User: I have an antibody Fv designed against a thioredoxin family protein from Cyanophyceae. Numbering is sequential along each chain.

Target: MASHTQWITLTSASFRHEVLNANTPVLVDCWASWWTAFHQINPVVCGVAIDFSRHIKFRRLDIAIAEDWADCYRIRVVPTLLFFKEGQVIERVVGGLPEADLNRKLTSLIAPKPISRSCVSCL

Starting design: VH: EVQLVQSGAEVKKPGESLKISCRGSGYTFTDYAIGWVRQMPGKGLEWMGIILPDTGNTRYSPSFQGQVTISADKSINTAYLQWSSLKASDTAMYYCARLDEPQGEITPTFGYWGQGTLVTVSS VL: DIQMTQSPSSLSASVGDRVTITCRASQSTNFLLNWYQQKPGKTPKLLIYADDKLQSGVPSRFSGSGSGTDFTLTISSLQPEDFATYYCQQSSWKPPTSFGQGTKVEIK

Here is the predicted structure of the unmutated complex.
Amino acid sequence: MASHTQWITLTSASFRHEVLNANTPVLVDCWASWWTAFHQINPVVCGVAIDFSRHIKFRRLDIAIAEDWADCYRIRVVPTLLFFKEGQVIERVVGGLPEADLNRKLTSLIAPKPISRSCVSCL
Amino acid sequence: EVQLVQSGAEVKKPGESLKISCRGSGYTFTDYAIGWVRQMPGKGLEWMGIILPDTGNTRYSPSFQGQVTISADKSINTAYLQWSSLKASDTAMYYCARLDEPQGEITPTFGYWGQGTLVTVSS
Amino acid sequence: DIQMTQSPSSLSASVGDRVTITCRASQSTNFLLNWYQQKPGKTPKLLIYADDKLQSGVPSRFSGSGSGTDFTLTISSLQPEDFATYYCQQSSWKPPTSFGQGTKVEIK
């Protein structure tokens, strides 16, 4: 297996281009560098992400540095996963979740038609 | 079980140096920031600063910047609070504290506290 | 920096009374509001985190509420063991954090 899921760390400047203007769904893993050393992605998330790497971009957001985006999406707990489609957060998961649930959510994320909308107040 | 054990009470004279300690156990010491909190006799809680032992990075409250040094020795799971020249006004109880982690959900909230170190500075 | 102001600075109440303590932030940003209890001679204990979430092992008579700049800790039926000083704390993933000055609750 030669390919590896790329978890690029977002900056305040790159967030719009990499997430909001993305041509694919994006999963954003939020973490907090000043308070914790949780720079390792949850193993469940990392394992499932490999199966979706052709259809979904995977990104990380350090909310201790990217205050503007952390405030915009009201990220208050780590870890938090944000599921983006067409520049909108369609789902948010706080903490961990079972592998089967994550798989189901990612499968739904790549479906041709959106099923629901969540609030995206800063756009 | 997460525990923070602090060094014993200190009686010092003005101008003397002091280094007090906080030893963490029951968790991966380098994964979580350690905060220091001062409580002057009969007064409230004052946040002094934090250190992330993994990186050694520190952040101080403006009131304490330049007044104390926060450090850690990750090889022995210990954080330190240090004065180069004590003043009588440094007489206080000093607590170390670590982030809460209910069910893997982490907030910037102190859920674990050391027992405190009483520092008395008098001539 | 966000300043936290608690009211009242002290109060006396009888066992069974409903007690409310307020905490006001100087500005409203993406911070969490936490509440701590400190009994005389003891270490602080986390009661409420993230505005309104009850810490494990804390009696359900404690509750937190509020948003923006105004927050409240409520003890629905005061018990003898609730004699303590209570502190609010604003915190976010970007330091600094700050505590309110405290509210001393005395049992009549």
């Amino acid at each position: 297996m030669a390919s590896h899921t790329q978890w690029i760390t977002l900056t305040s400047a790159s967030f719009r281009h990499e997430v909001l203007n993305a041509n694919t769904p994006v999963l954003v893993d939020c973490w907090a560098s000043w308070w914790t050393a949780f720079h390792q992605i949850n193993p469940v998330v990392c394992g499932v992400a490999i199966d979706f790497s052709r259809h979904i971009k995977f990104r990380r957001l350090d909310i201790a540095i990217a205050e503007d985006w952390a405030d915009c999406y009201r990220i208050r707990v780590v870890p938090t996963l944000l599921f983006f489609k067409e520049g909108q957060v369609i789902e948010r998961v706080v903490g961990g979740l079972p592998e089967a649930d994550l798989n189901r959510k990612l499968t739904s994320l790549i479906a041709p038609k959106p099923i629901s909308r969540s609030c995206v107040s800063c756009l | 079980e997460v525990q923070l054990v602090q060094s014993g009470a200190e009686v010092k004279k003005p101008g003397e140096s002091l280094k007090i300690s906080c030893r963490g156990s029951g968790y991966t010491f380098t994964d979580y920031a350690i905060g220091w909190v001062r409580q002057m006799p009969g007064k409230g809680l004052e946040w002094m600063g934090i250190i992330l032992p993994d990186t050694g990075n520190t952040r101080y409250s403006p009131s304490f910047q330049g007044q104390v040094t926060i450090s850690a020795d990750k090889s022995i799971n210990t954080a330190y609070l240090q004065w180069s020249s004590l003043k009588a006004s440094d007489t206080a109880m000093y607590y170390c504290a670590r982030l809460d982690e209910p069910q893997g959900e982490i907030t910037p909230t102190f859920g674990y506290w050391g027992q405190g170190t009483l520092v008395t500075v008098s001539s | 920096d966000i300043q936290m102001t608690q009211s009242p600075s002290s109060l006396s109440a009888s066992v069974g009374d409903r007690v409310t303590i307020t905490c006001r932030a100087s500005q409203s940003t993406n911070f969490l509001l936490n509440w701590y209890q400190q009994k005389p001679g003891k270490t602080p204990k986390l009661l409420i985190y993230a505005d309104d979430k009850l810490q494990s092992g804390v009696p359900s008579r404690f509750s937190g509420s509020g948003s923006g700049t105004d927050f409240t800790l409520t003890i629905s039926s005061l018990q003898p063991e609730d004699f303590a000083t209570y502190y609010c704390q604003q915190s976010s993933w970007k330091p600094p954090t700050s505590f309110g000055q405290g509210t001393k609750v005395e049992i009549k």

How does it sit?

Model: The structures and binding effects here are all computed, not measured. The target's helical W35 is surrounded by heavy-chain A33, I50, L99, P108 and F110 and light-chain W93 and P95, while its neighbor W34 meets heavy-chain N57 and R59. Heavy-chain I106 forms a backbone hydrogen bond with V78 in a target loop. Light-chain D51 and K94 make salt bridges with the target's R76 and E67, respectively.

User: Is heavy-chain N57R+L99I harmful or helpful?

Model: Very harmful, by prediction, so the start remains the working design. N57 in CDR-H2 lies against the target's W34, and L99 in CDR-H3 against W35. A long cation or a beta-branched side chain might fit poorly beside those rings, but the variant has no reliable placement to check.

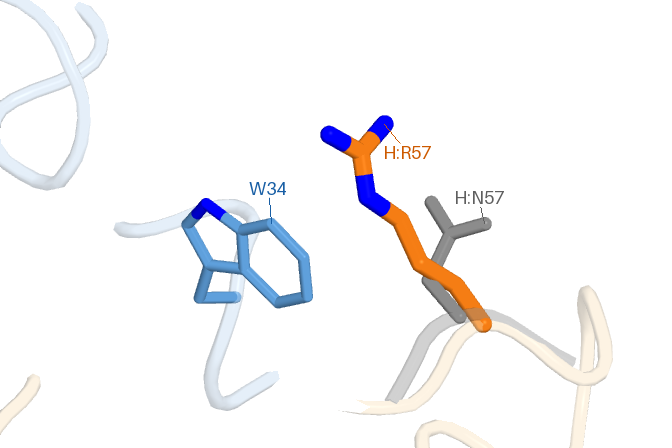
Heavy-chain N57R near target W34, overlaid on the earlier pose, with the old side chain gray, the new one orange and target residues blue. Only one of the repeated predictions is pictured each time, with dashes for its possible hydrogen bonds; some don't hold up in repeat predictions, and the text doesn't count them.

User: Does heavy-chain N57R+E105A impair binding?

Model: Yes, predicted binding is severely impaired. Besides replacing N57 at the target's W34, this shortens CDR-H3's E105, which touches target V77 and V94. The new arrangement is uncertain. N57R recurs, which makes it a suspect, though it isn't isolated.

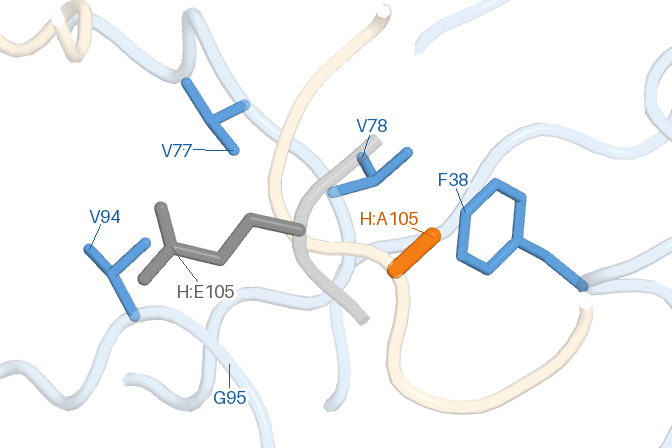
Heavy-chain E105A with target F38, V77, V78, V94 and G95.

User: Is heavy-chain I106L plus light-chain D51G something I'd regret ordering?

Model: Probably; expected binding gets far worse. I106 nestles against the target's T36, F38 and V78, and leucine branches differently. Glycine in CDR-L2 cannot keep D51's salt bridge to target R76. Either could matter, but no dependable pose emerges.

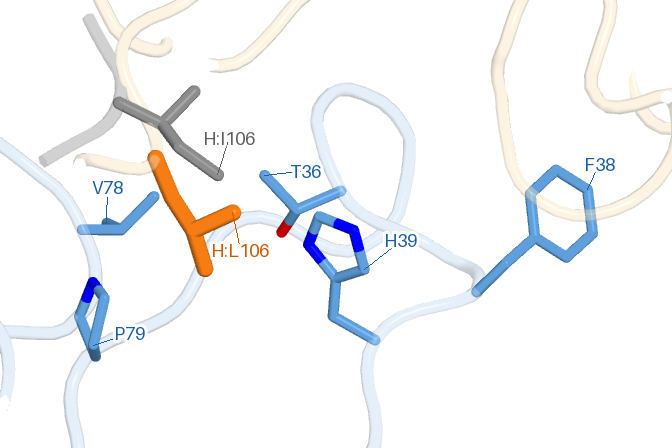
Heavy-chain I106L with target T36, F38, H39, V78 and P79.

User: Should I prioritize heavy-chain N57R+D100S plus light-chain L32I?

Model: No, predicted binding falls sharply. D100 in CDR-H3 has no stable target contact, while L32 in CDR-L1 leans on target R76. The variant can't be placed with confidence. With another N57R combination faring badly, I infer that arginine is a poor fit near the target's W34.

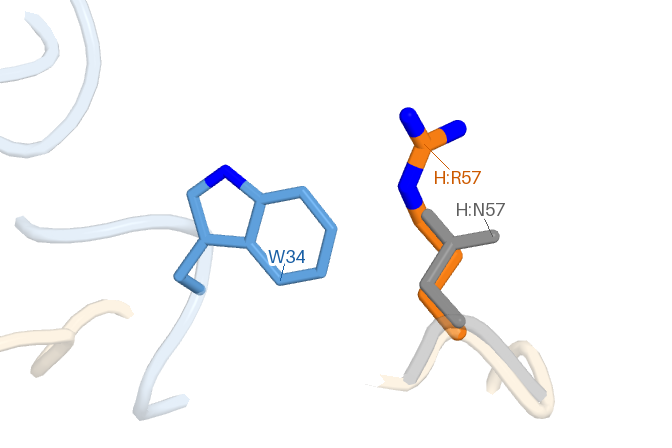
Heavy-chain N57R near target W34, overlaid on the earlier pose.

User: Does heavy-chain Q103D+P108M plus light-chain L32I improve binding?

Model: Yes, in the model, and this step becomes the working design. Q103 has no consistent contact, whereas D103 makes a backbone hydrogen bond with target G96. M108 keeps proline's contact with target W35, and I32 keeps leucine's with R76. Heavy-chain L52 and I106 gain W35 and I50 gains W34, although D31 and A33 lose their backbone bonds to the target. Flexible methionine may help the nonpolar side chains settle around the tryptophans, but no single edit can take the credit.

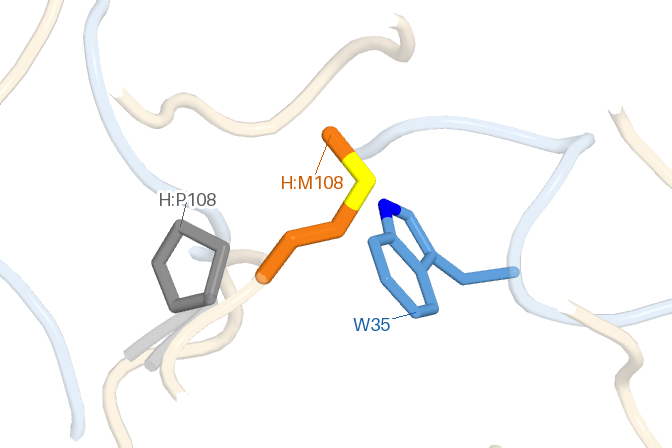
Heavy-chain P108M beside target W35, with the old binder overlaid on the new pose.

User: Is heavy-chain G104S plus light-chain S92G harmful or helpful?

Model: Decidedly harmful, the prediction suggests. G104 in CDR-H3 skims the target's V78, P79, G95 and G96, and S92 in CDR-L3 grazes R76. Serine might crowd that close approach, or glycine might loosen CDR-L3. The pose is too uncertain to say.

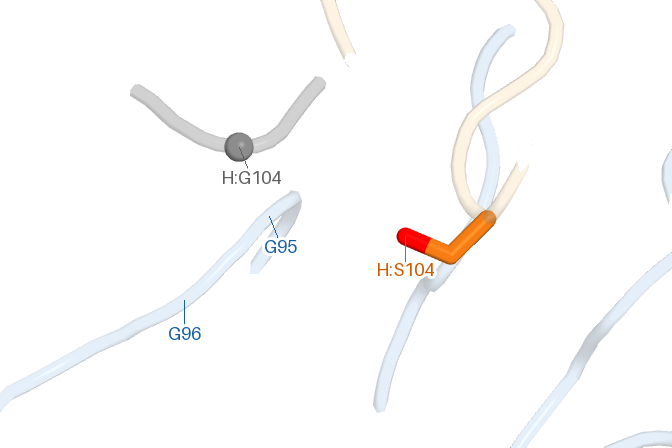
Heavy-chain G104S near target G95 and G96, overlaid on the earlier pose.

User: Does heavy-chain T55N+E101S plus light-chain S91A impair binding?

Model: Yes, modelled binding is weaker. None of the original residues contacts the target consistently, and of the replacements only S101 does, at W35. The pose shifts: heavy-chain D31 and D54 pick up target T36, but L52 loses W35, D103 its bond to G96, and E105 its contact with V94. Residues outside the interface may help position those within it.

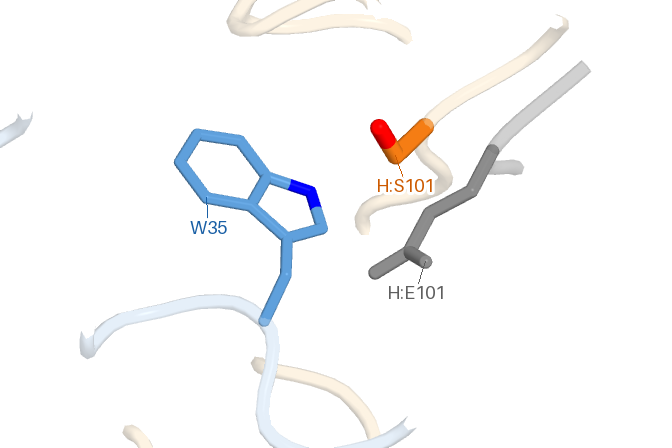
Heavy-chain E101S beside target W35, with the old binder overlaid on the new pose.

User: Would I regret ordering heavy-chain D103Y plus light-chain F31W?

Model: Probably; computed binding drops a long way. Y103 only brushes the target's G95 and G96, losing D103's backbone bond. W31 in CDR-L1 keeps F31's backbone bond to target R76, and light-chain N30 gains a hydrogen bond to D71. The bulky tyrosine may displace CDR-H3, though the tryptophan could contribute too.

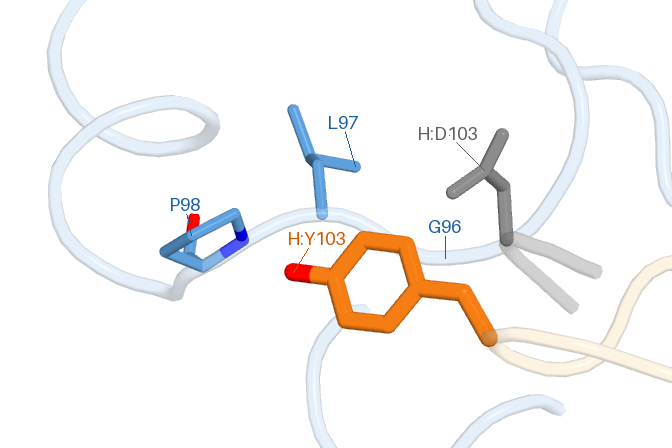
Heavy-chain D103Y with target G96, L97 and P98.

User: Should I prioritize heavy-chain I106V plus light-chain P95Y?

Model: No, expected binding falls steeply. V106 keeps the backbone bond to target V78 but trades packing against W35 and V78 for H39. Y95 in CDR-L3 loses proline's contact with target W34. Heavy-chain I50 also loses W34, and L52 both tryptophans, so the nonpolar enclosure seems to open.

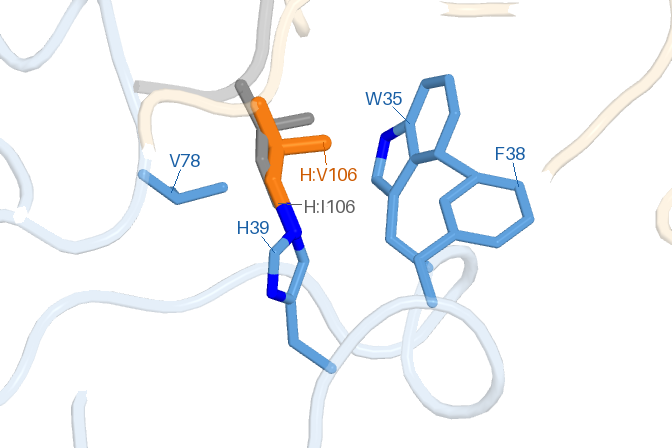
Heavy-chain I106V with target W35, F38, H39 and V78.

User: Does heavy-chain D103K plus light-chain F31K improve binding?

Model: No, it makes predicted binding worse. Both lysines preserve the earlier backbone bonds, K103 to target G96 and K31 to R76, so the contacts don't explain the decline. Added positive charge near the target's R74 and R76 is one possibility.

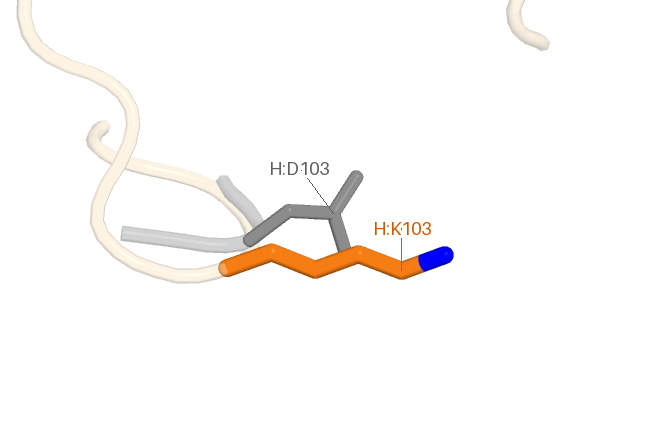
Heavy-chain D103K, with no target residue near enough to be drawn.

User: Is heavy-chain E105Y plus light-chain P95F harmful or helpful?

Model: Strongly harmful, as modelled. E105 rests against the target's V94 and P95 against W34, and the aromatic replacements yield no trustworthy pose. Both variants with an aromatic at light-chain 95 fare badly, hinting that compact, rigid proline suits that spot, though each carries another edit.

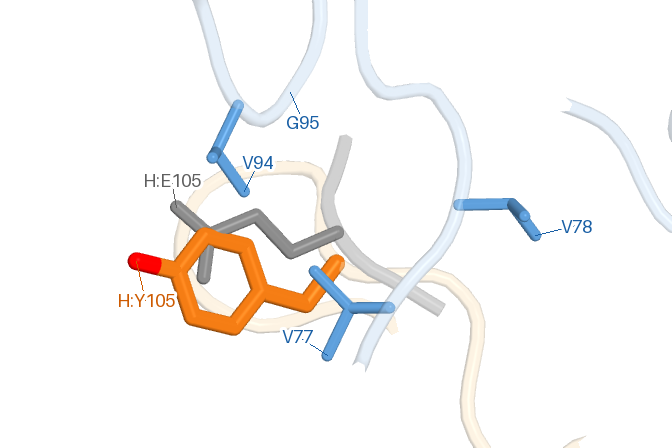
Heavy-chain E105Y with target V77, V78, V94 and G95.

User: Does heavy-chain G104L plus light-chain N30R impair binding?

Model: Yes, heavily, according to the prediction. Leucine adds bulk where G104 skims the target's G95 and G96. N30 in CDR-L1 touches target R74, so arginine could bring like charges together. Crowding would also fit the G104S result, but without a reliable pose both reasons are conjecture.

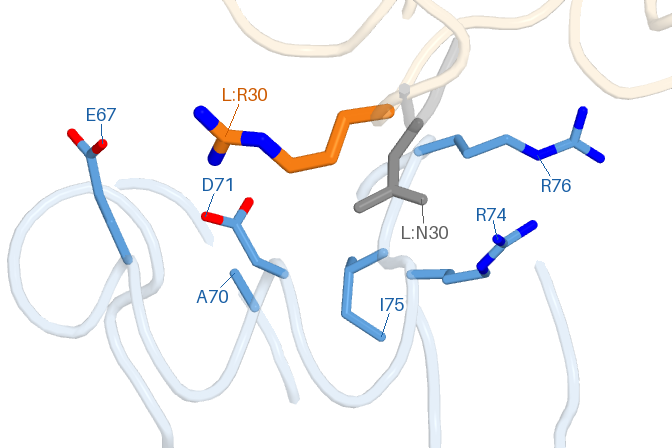
Light-chain N30R with target E67, A70, D71, R74, I75 and R76.

User: Is heavy-chain E105A+T107S something I'd regret ordering?

Model: No, it improves predicted binding and becomes the working design. A105 lies against the target's V77, where E105 touched V94. S107 only grazes V77 and W35, giving up threonine's firmer V77 contact, while light-chain I32 now reaches V77. Smaller side chains and one less charge may suit this nonpolar patch. E105A fared badly alongside N57R on the starting design, so its company seems to matter.

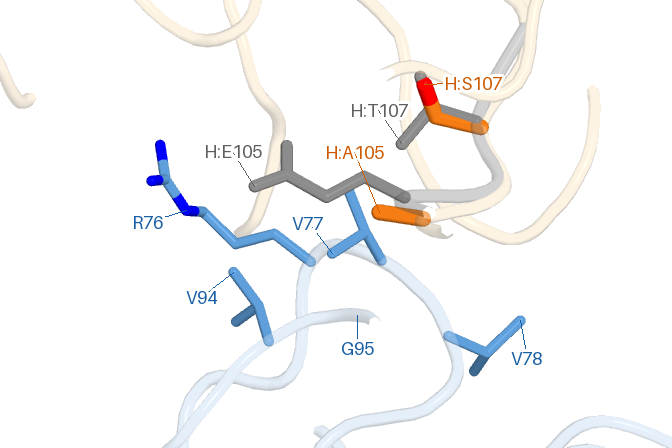
Heavy-chain E105A+T107S with target R76, V77, V78, V94 and G95.

User: Should I prioritize light-chain F31L+D51S+S92A?

Model: No, computed binding is far lower. L31 loses F31's backbone bond to target R76, S51 loses the salt bridge, and A92, like serine, makes only glancing contact with that arginine. Light-chain W93 also lets go of target I75. Heavy-chain S107 gains V77, but the weakened hold around R76 probably outweighs it.

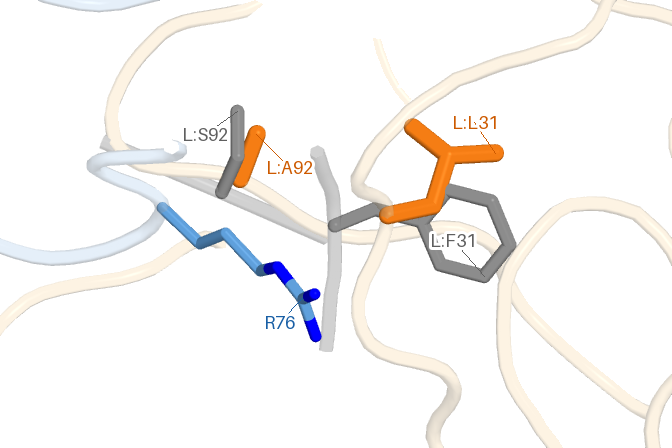
Light-chain F31L+S92A beside target R76.

User: Which design comes out best overall?

Model: The one carrying heavy-chain Q103D+E105A+T107S+P108M plus light-chain L32I. It is predicted to bind far better than the start, with a confidently modelled interface.

Final design: VH: EVQLVQSGAEVKKPGESLKISCRGSGYTFTDYAIGWVRQMPGKGLEWMGIILPDTGNTRYSPSFQGQVTISADKSINTAYLQWSSLKASDTAMYYCARLDEPDGAISMTFGYWGQGTLVTVSS VL: DIQMTQSPSSLSASVGDRVTITCRASQSTNFILNWYQQKPGKTPKLLIYADDKLQSGVPSRFSGSGSGTDFTLTISSLQPEDFATYYCQQSSWKPPTSFGQGTKVEIK

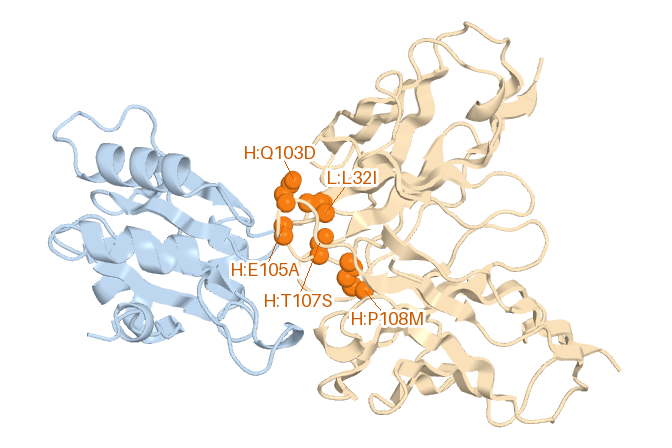
The whole final complex, with the target pale blue, the binder pale orange and side chains that differ from the start as orange spheres.

User: What does this target want from a binder?

Model: The predictions favor nonpolar side chains around the target's W34 and W35: heavy-chain I50, L52, L99, I106 and M108, and light-chain P95. Light-chain W93 supplies a large aromatic that spans target I63 and the I75 to V78 loop.

They favor backbone hydrogen bonds from heavy-chain D103 to target G96, heavy-chain I106 to V78, and light-chain F31 to R76. In CDR-H3, glycine at 104 and small residues at 105 and 107 appear to suit the surface around target V77 and G96. The light chain supplies complementary charges, an acid at 51 for target R76 and a base at 94 for E67.

They disfavor arginine at heavy-chain 57, tyrosine or lysine at heavy-chain 103, replacing heavy-chain G104 or I106, aromatics at light-chain 95, cations at light-chain 30 or 31, and removing the acid at light-chain 51. Every step combines edits, so each single-position preference is an inference.